Substitutions in a nanobody against a Pleosporales ubiquitin-like protease domain

The starting design was a 119-residue nanobody that laid CDR2 along a strand of its target and reached across neighboring strands and loops with CDR3. The target was a ubiquitin-like protease family profile domain-containing protein from Pleosporales, possibly just one domain of it. All structures and binding effects here are a prediction model's educated guesses, and none was measured.

Target sequence: MSTVTELLEDWSIYVIMSLRGANPGFHWGLFVPTNKPQGYVWHATNVGGGWTMEEKITSGIPNSMSLCLAFKVGTVNSSNWDTLRSTLHQVPAEGQPSPNTGEDFSCRTWVEDSLLALHNASIIQLSKAIQTIEEDVLRVAESNRRPVESGTGAAMIWNQTGFTTTST

Starting nanobody: QVQLQESGGGLVQAGGSLRLSCAASGITFNIFSMAWYRQTPGKQRERIAIIYNTGSTYYVDSVKGRFTISRDDAKNTMYLQMNSLIPEDTAVYYCNLRESGWDSGRNFWGRGTQVTVSS

Here is the predicted structure of the unmutated complex.
């Protein structure tokens, strides 16, 4: 059985979803391994009295005891790396409702808005509506909640190059 | 105990320059994102510059090209170089350190330093 680090692909763009302690739902972010287990994380956070986006380099994601899912949405290379980073920094992260859906701001809506921005910048190609992607990743992450919570399972790594649903 | 101390504020003529420093004790910088905020009387505190542990920097439009944020993790010090100052830059300037870990976060604020730009 391959480890999480072995299954991750350097320079792939992942949606990552982690447990929120004992709370329902997930914390959502974007992850690009650059020299695994090291990589870049982007996520919206409200630590310190307001929503903001954080960019961080860390080696902690593949070995996180709370990680449930890493879902590949594309790849990045030296020609568009700077464009990916600048695109993510332009996605509003200050707590306003999503400009795409009108939903109240959350770490999830920031990731979904970011996926649309990356698509519009031609860094990834979304083949499904954002809400279909949301349903698919939630289904997979929820199926892995109990094994990860109990320490008996590891994160699921989904290395597909397009968005397909297996439920239809 | 974590303490942040801003320095380098003061009175300066329009068109002049200041360099603000933020020194930390009780922590090491290398895992933190670091930012400068400012607040004018009667207004909400505004983040004007941020530098991540990746080295990436971002600025609000009103200071872009005039202000430069930097960090020296070996000295546990963050800087804000402020050039071409205008009276609208008059404010209390605060340093902010945030650890935005995937599963946790800590957030620290300095006490602030006054910058006054006279015309």
């Amino acid at each position: 059985m391959s480890t999480v680090t072995e299954l991750l692909e350097d320079w792939s763009i992942y949606v990552i979803m982690s447990l929120r302690g004992a709370n329902p739902g997930f914390h959502w972010g974007l992850f690009v391994p650059t020299n695994k287990p090291q990589g870049y994380v982007w996520h919206a956070t409200n630590v310190g009295g307001g929503w903001t986006m954080e960019e961080k380099i860390t080696s902690g994601i593949p070995n996180s005891m709370s990680l449930c899912l890493a879902f590949k949405v594309g790849t990045v290379n030296s020609s568009n790396w700077d464009t990916l980073r600048s695109t993510l920094h332009q996605v509003p992260a200050e707590g306003q409702p999503s400009p795409n859906t009108g939903e109240d701001f959350s770490c999830r809506t920031w990731v979904e808005d970011s996926l649309l921005a990356l698509h519009n910048a031609s860094i990834i190609q979304l083949s499904k509506a954002i809400q279909t992607i949301e349903e698919d990743v939630l289904r997979v992450a929820e199926s892995n909640r109990r094994p990860v919570e109990s320490g008996t399972g590891a994160a699921m790594i989904w290395n597909q190059t397009g968005f397909t649903t297996t439920s239809t | 105990q974590v303490q942040l101390q801003e320095s380098g504020g003061g009175l300066v003529q329009a068109g002049g320059s200041l360099r603000l420093s933020c020194a930390a004790s009780g922590i090491t910088f290398n895992i933190f994102s670091m930012a400068w905020y400012r607040q004018t009387p009667g207004k909400q505190r505004e983040r004007i510059a941020i530098i991540y542990n990746t080295g990436s920097t971002y600025y609000v439009d009103s200071v872009k090209g005039r202000f430069t944020i930097s960090r020296d993790d070996a000295k546990n010090t963050m800087y804000l170089q402020m050039n071409s100052l205008i009276p609208e830059d008059t404010a209390v300037y605060y340093c902010n350190l945030r650890e935005s870990g995937w599963d946790s976060g800590r957030n620290f604020w300095g006490r602030g330093t006054q910058v006054t730009v006279s015309s």

Numbering is sequential along each chain, with no antibody scheme, and residues belong to the binder unless marked as the target's. In CDR2, Y52, N53, T54 and S56 lined target residues M53 to I57, while Y58 rested on target H89. S33 hydrogen-bonded to target E54, and framework R47 to target T52. In CDR3, R98 formed a salt bridge with target E54, D103 hydrogen-bonded to target S66, and W102 sat in a pocket that included target I16, S18, H27, W28, H43 and I61. Each design was built on, and compared with, the best one so far, called the incumbent.

1. S33D+D103E was evaluated first, and the resulting nanobody was predicted to bind far more loosely than the start. It had no reliable placement, so the fate of the hydrogen bonds to target E54 and S66 could not be read. An aspartate at CDR1 position 33 may have repelled target E54, but the substitutions were not separated.

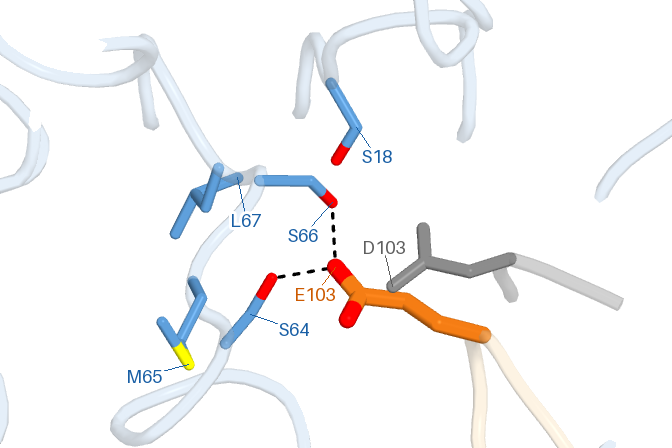
D103E near target S18, S64 and S66, with the old side chain gray, the new one orange and target residues blue. Here and below, any dashes link polar atoms that lie close in one sampled model; the text goes by what most predictions agree on, which may be fewer bonds.

2. Predicted affinity following S100F+G105S turned out higher. In CDR3, S100 had leaned only on target E54, whereas F100 also covered target T45, V47, G48 and T52 and made a backbone hydrogen bond to target H43. S105 settled against target V47, which glycine had only grazed. Elsewhere, E99 and the I31 backbone engaged target K56, while R98 and N107 lost their bonds to the target's V47/G48 loop. The ring's broader coverage plausibly helped, though the credit belongs to the pair, and both were carried forward.

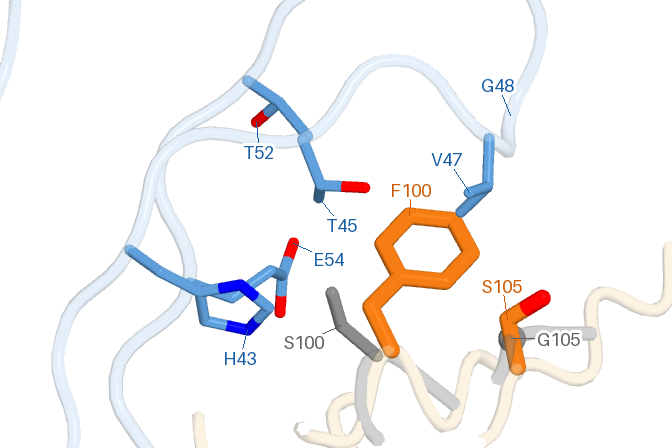
S100F+G105S with target H43, T45, V47, G48, T52 and E54.

3. For Y58S+F100L, the computed effect on binding was strongly unfavorable. S58 in CDR2 no longer reached target H89, and L100 gave up the phenylalanine's contacts, merely brushing target G21 and S66. The salt bridge from R98 to target E54 also went. Either aromatic ring, or both, may have been needed to seat the binder.

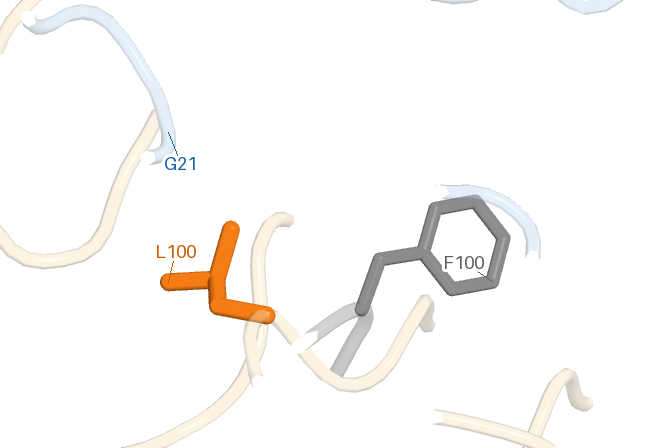
F100L in superimposed binders, with target G21.

4. The next design carried G101I+S105A and was modelled as a looser binder than the incumbent. A105 still lay against target V47, but I101 found no steady partner where glycine had skimmed target H43 and K56. Its neighbors suffered too: F100 lost its bond to target H43, W102 its contact with target W28, and D103 a bond to target S64. A branched residue at 101 may have distorted the loop.

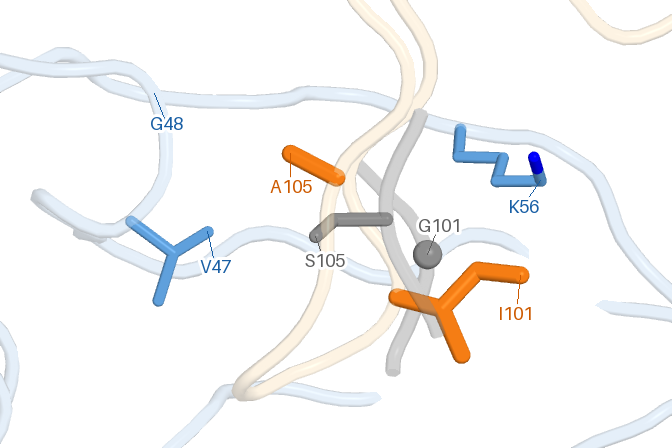
G101I+S105A with target V47, G48 and K56.

5. After E99D, predicted affinity came out higher. This CDR3 residue formed a salt bridge with target K56 both before and after, so the contacts do not explain the gain. A shorter acid has less flexibility to lose on binding, which is one possible reason. D99 joined the incumbent.

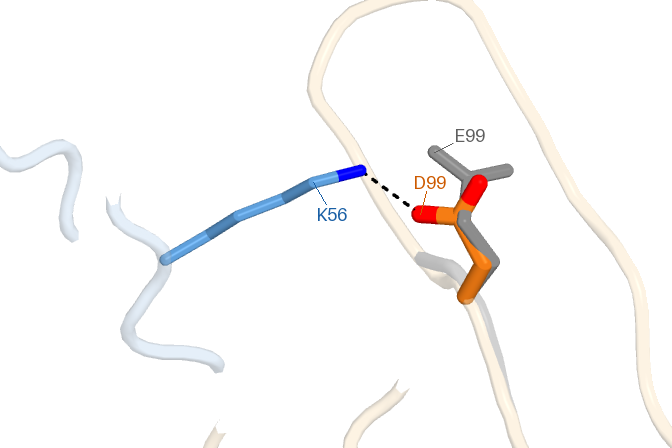
E99D beside target K56.

6. The modelled effect of F100I+G101R on binding was very unfavorable. I100 only grazed target K56, in place of the ring's broad packing, and R101 bonded to that lysine through its backbone. The whole binder shifted: Y37 replaced R47 on target T52, and Y52 exchanged its hydrogen bond to target M53 for one to target H89. The new bonds apparently did not make up for the old seating.

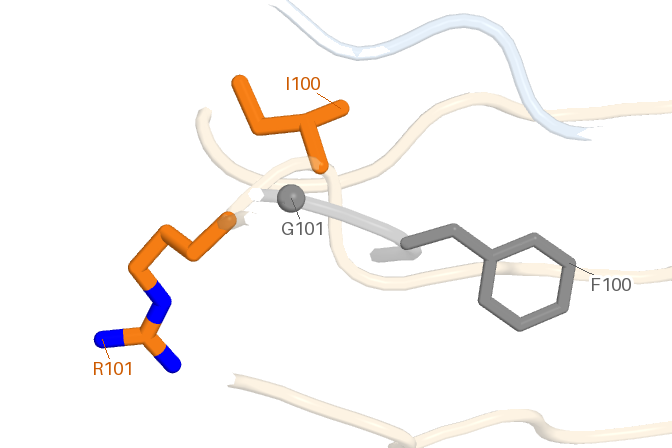
F100I+G101R in superimposed binders, with no target residues drawn.

7. With N53D+S56N, the nanobody was expected to bind far more loosely than the incumbent. In CDR2, N53 had rested on target K56 and bonded to the backbone of target I57, while S56 had bonded to target E55. The variant could not be placed with confidence. Aspartate lacks asparagine's hydrogen-bond donor, and asparagine at 56 may have been too long, but either explanation is an inference.

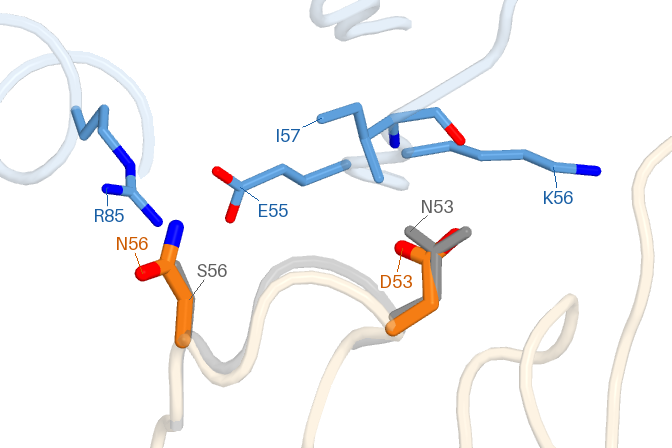
N53D+S56N overlaid on the incumbent's pose, with target E55, K56, I57 and R85.

8. Computed affinity following I31E+D103E was higher. In CDR1, I31 had scarcely touched target K56, whereas E31 lay against it and formed a salt bridge. E103 reached target S64 and S66, where the incumbent's aspartate had bonded only to the former. Both substitutions were kept. The presence of D103E here points to S33D as the likelier problem in design 1, although the backgrounds differed.

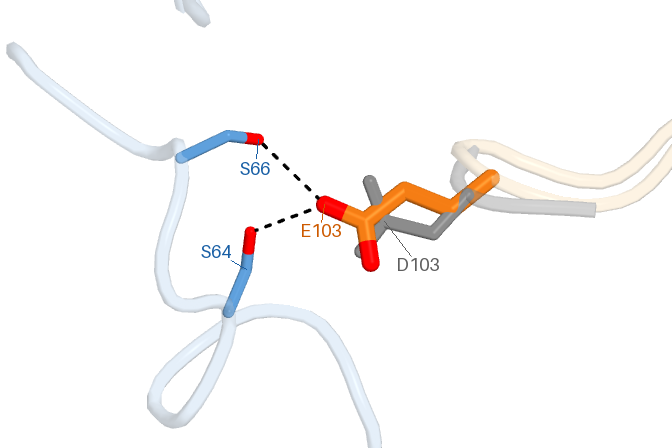
D103E with target S64 and S66.

9. N53W had a strongly unfavorable predicted effect on binding. No dependable binding mode emerged to replace the asparagine's contacts with target K56 and the target I57 backbone. An indole was probably too bulky for a spot where a small amide had bonded directly to the strand.

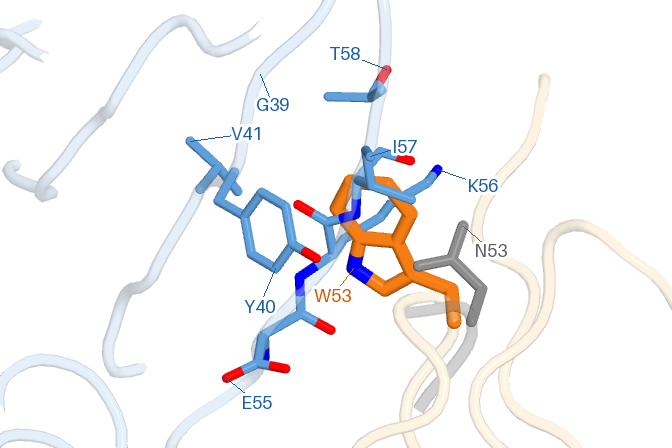
N53W overlaid on the incumbent's pose, near target Y40, E55, K56 and I57.

10. T54I was evaluated next, and it gave a far looser predicted binder than the incumbent. In CDR2, T54 had nestled among target Y40, E55, K56 and I57, hydrogen-bonding to the glutamate, but the variant had no convincing placement. Isoleucine keeps the branching while adding bulk and removing the hydroxyl, and either change could have hurt.

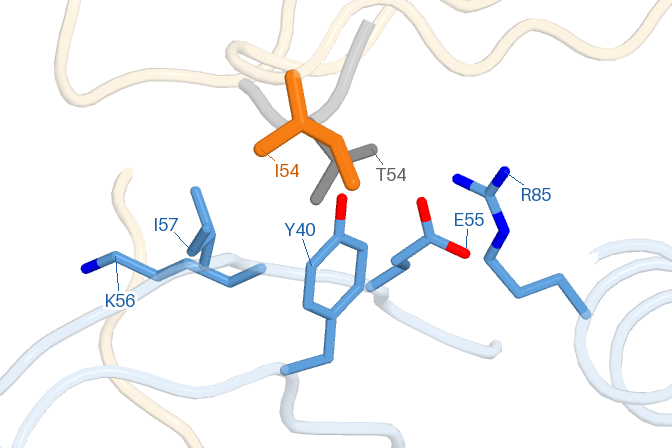
T54I overlaid on the incumbent's pose, with target Y40, E55, K56, I57 and R85.

11. Predicted affinity following T54S turned out essentially unchanged. Serine kept the hydrogen bond to target E55 and the packing on target Y40 and I57, losing the rest, while N53 gained packing on target I57. Together with T54I, this suggests that a small hydroxyl-bearing side chain mattered more than threonine's methyl group. The incumbent retained T54.

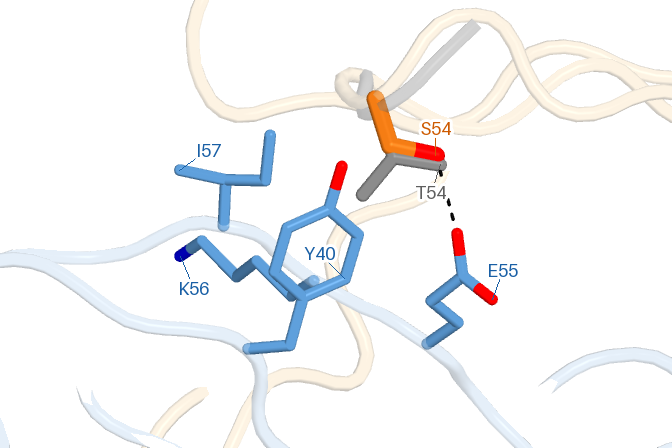
T54S with target Y40, E55, K56 and I57.

12. For G101P, the expected effect on binding was strongly unfavorable. Proline lost only glycine's faint contacts with target H43 and K56, while S33 gained a bond to target E54 and F100 gained packing on target T45 and T52. The contacts therefore do not explain the drop. Since designs with isoleucine or arginine here also lost, the loop may need backbone angles that glycine adopts most easily.

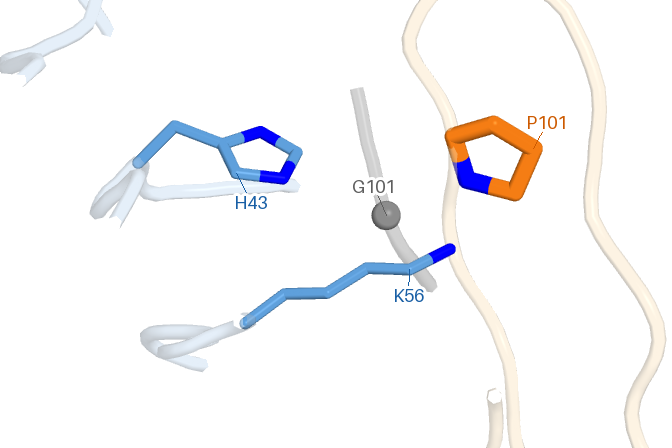
G101P with target H43 and K56.

13. The design with R98N+F100Y was predicted to bind much more loosely than the incumbent. Y100 occupied roughly the phenylalanine's site and kept the backbone bond to target H43. N98, however, lost the arginine's hydrogen bond to target T52 and salt bridge with target E54, and D99 now sat close to that same acid. Losing the positive charge seems the likelier cause, though it was not tested alone.

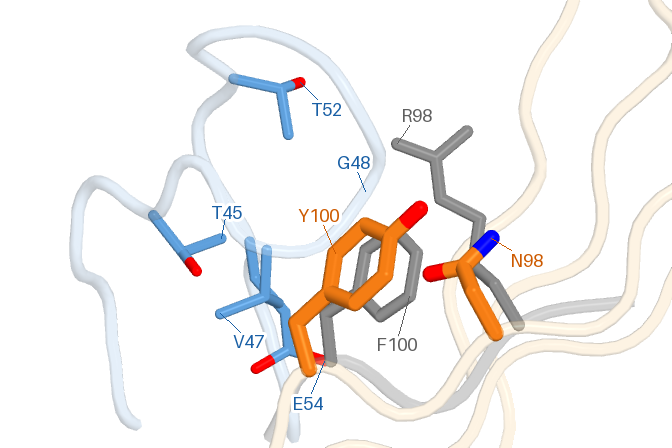
R98N+F100Y with target T45, V47, G48, T52 and E54.

14. Modelled affinity after E31S+E103L was far lower. S31 hardly reached target K56, so that salt bridge disappeared. L103 could not hydrogen-bond to target S64 and S66, and only skimmed target L19, R20 and S66. Both sites lost polar pairings, so the damage could not be assigned to either one.

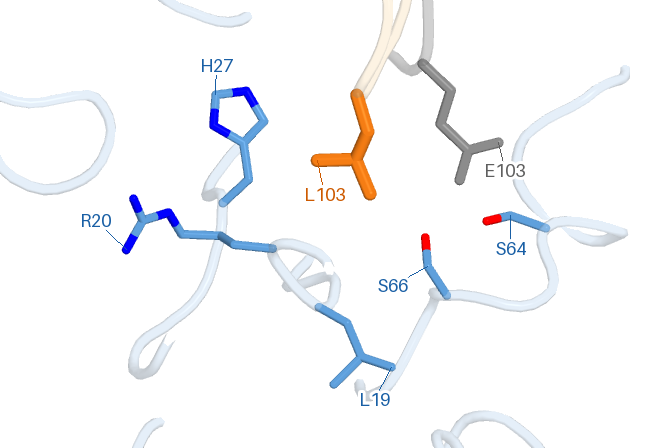
E103L with target L19, R20, H27, S64 and S66.

15. The computed effect of E31K on binding was unfavorable. K31 made a backbone hydrogen bond to target K56, but the packing and salt bridge were gone. This single charge reversal supports the idea that an acid at 31 suited the target's lysine.

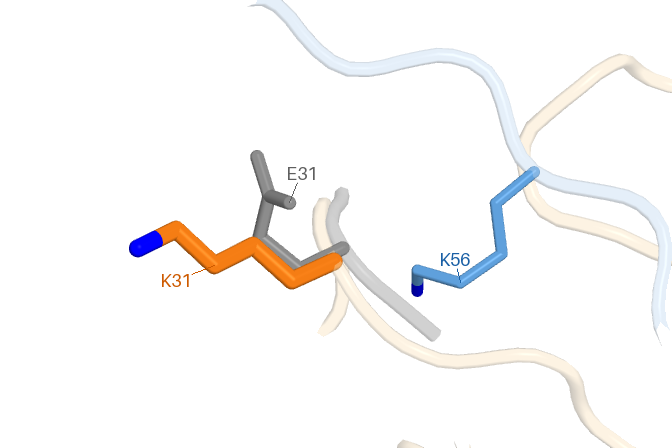
E31K beside target K56.

16. N53S+F100K produced a nanobody predicted to bind far more loosely than the incumbent. Its position on the target was too uncertain to read contacts from. Serine may have been too short to reach the backbone of target I57, and lysine is a poor stand-in for a flat ring on target V47 and G48, even with target E54 nearby.

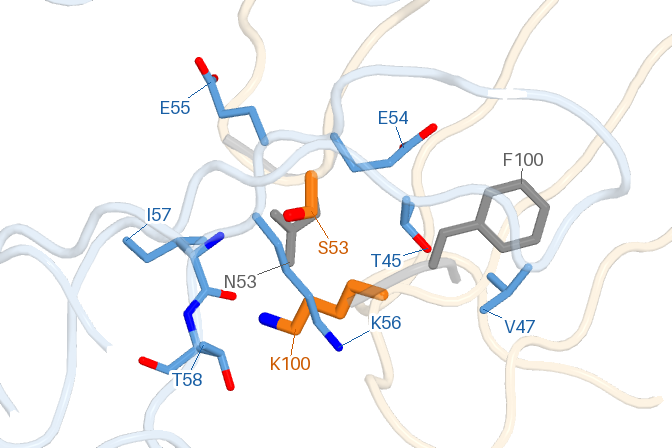
N53S+F100K overlaid on the incumbent's pose, near target T45, V47, E54, K56 and I57.

17. Predicted affinity following R98Y+W102Y turned out far lower. Y98 only brushed target T52 to E54, losing the salt bridge, and D99 again sat near target E54. Y102 stayed in the pocket but lacked tryptophan's hydrogen bond to target S18 and its packing on target W28 and G29. E31 also lost its bridge to target K56, and Y58 its contact with target H89. Lost charge pairing and a less well filled pocket could each have contributed.

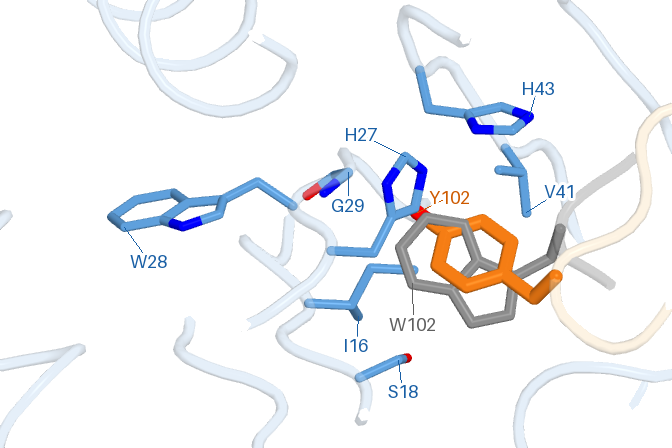
W102Y with target I16, S18, H27, W28, G29, V41 and H43.

The best overall was design 8, which carried I31E+E99D+S100F+D103E+G105S. It was predicted to bind far better than the start, with a confidently modelled interface.

Final nanobody: QVQLQESGGGLVQAGGSLRLSCAASGITFNEFSMAWYRQTPGKQRERIAIIYNTGSTYYVDSVKGRFTISRDDAKNTMYLQMNSLIPEDTAVYYCNLRDFGWESSRNFWGRGTQVTVSS

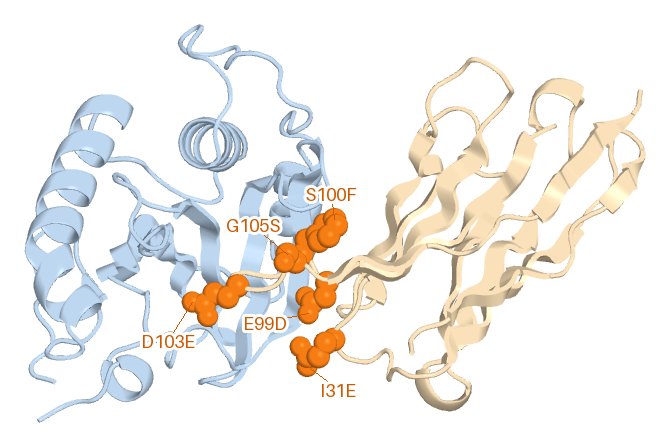
The final complex, with the target pale blue, the binder pale orange and side chains that differ from the start as orange spheres.

On this target, the predictions favored charges matched site by site: acids at 31 and 99 for target K56, with aspartate preferred at 99, and arginine at 98 for target E54. In the rest of CDR3 they favored phenylalanine at 100 against target V47 and G48, glycine at 101, tryptophan in the pocket at 102, glutamate at 103 for target S64 and S66, and serine at 105 against target V47. Several of these preferences rest on paired substitutions only. In CDR2 they favored compact polar residues along the target strand (N53, T54 or S54, and S56), with Y52 and Y58 retained on target H89.

The predictions argued against a large aromatic at 53, isoleucine at 54, a positive charge at 31 and replacing G101. With less certainty, they also argued against an acid at 33, a non-aromatic residue at 100, and giving up R98 or W102.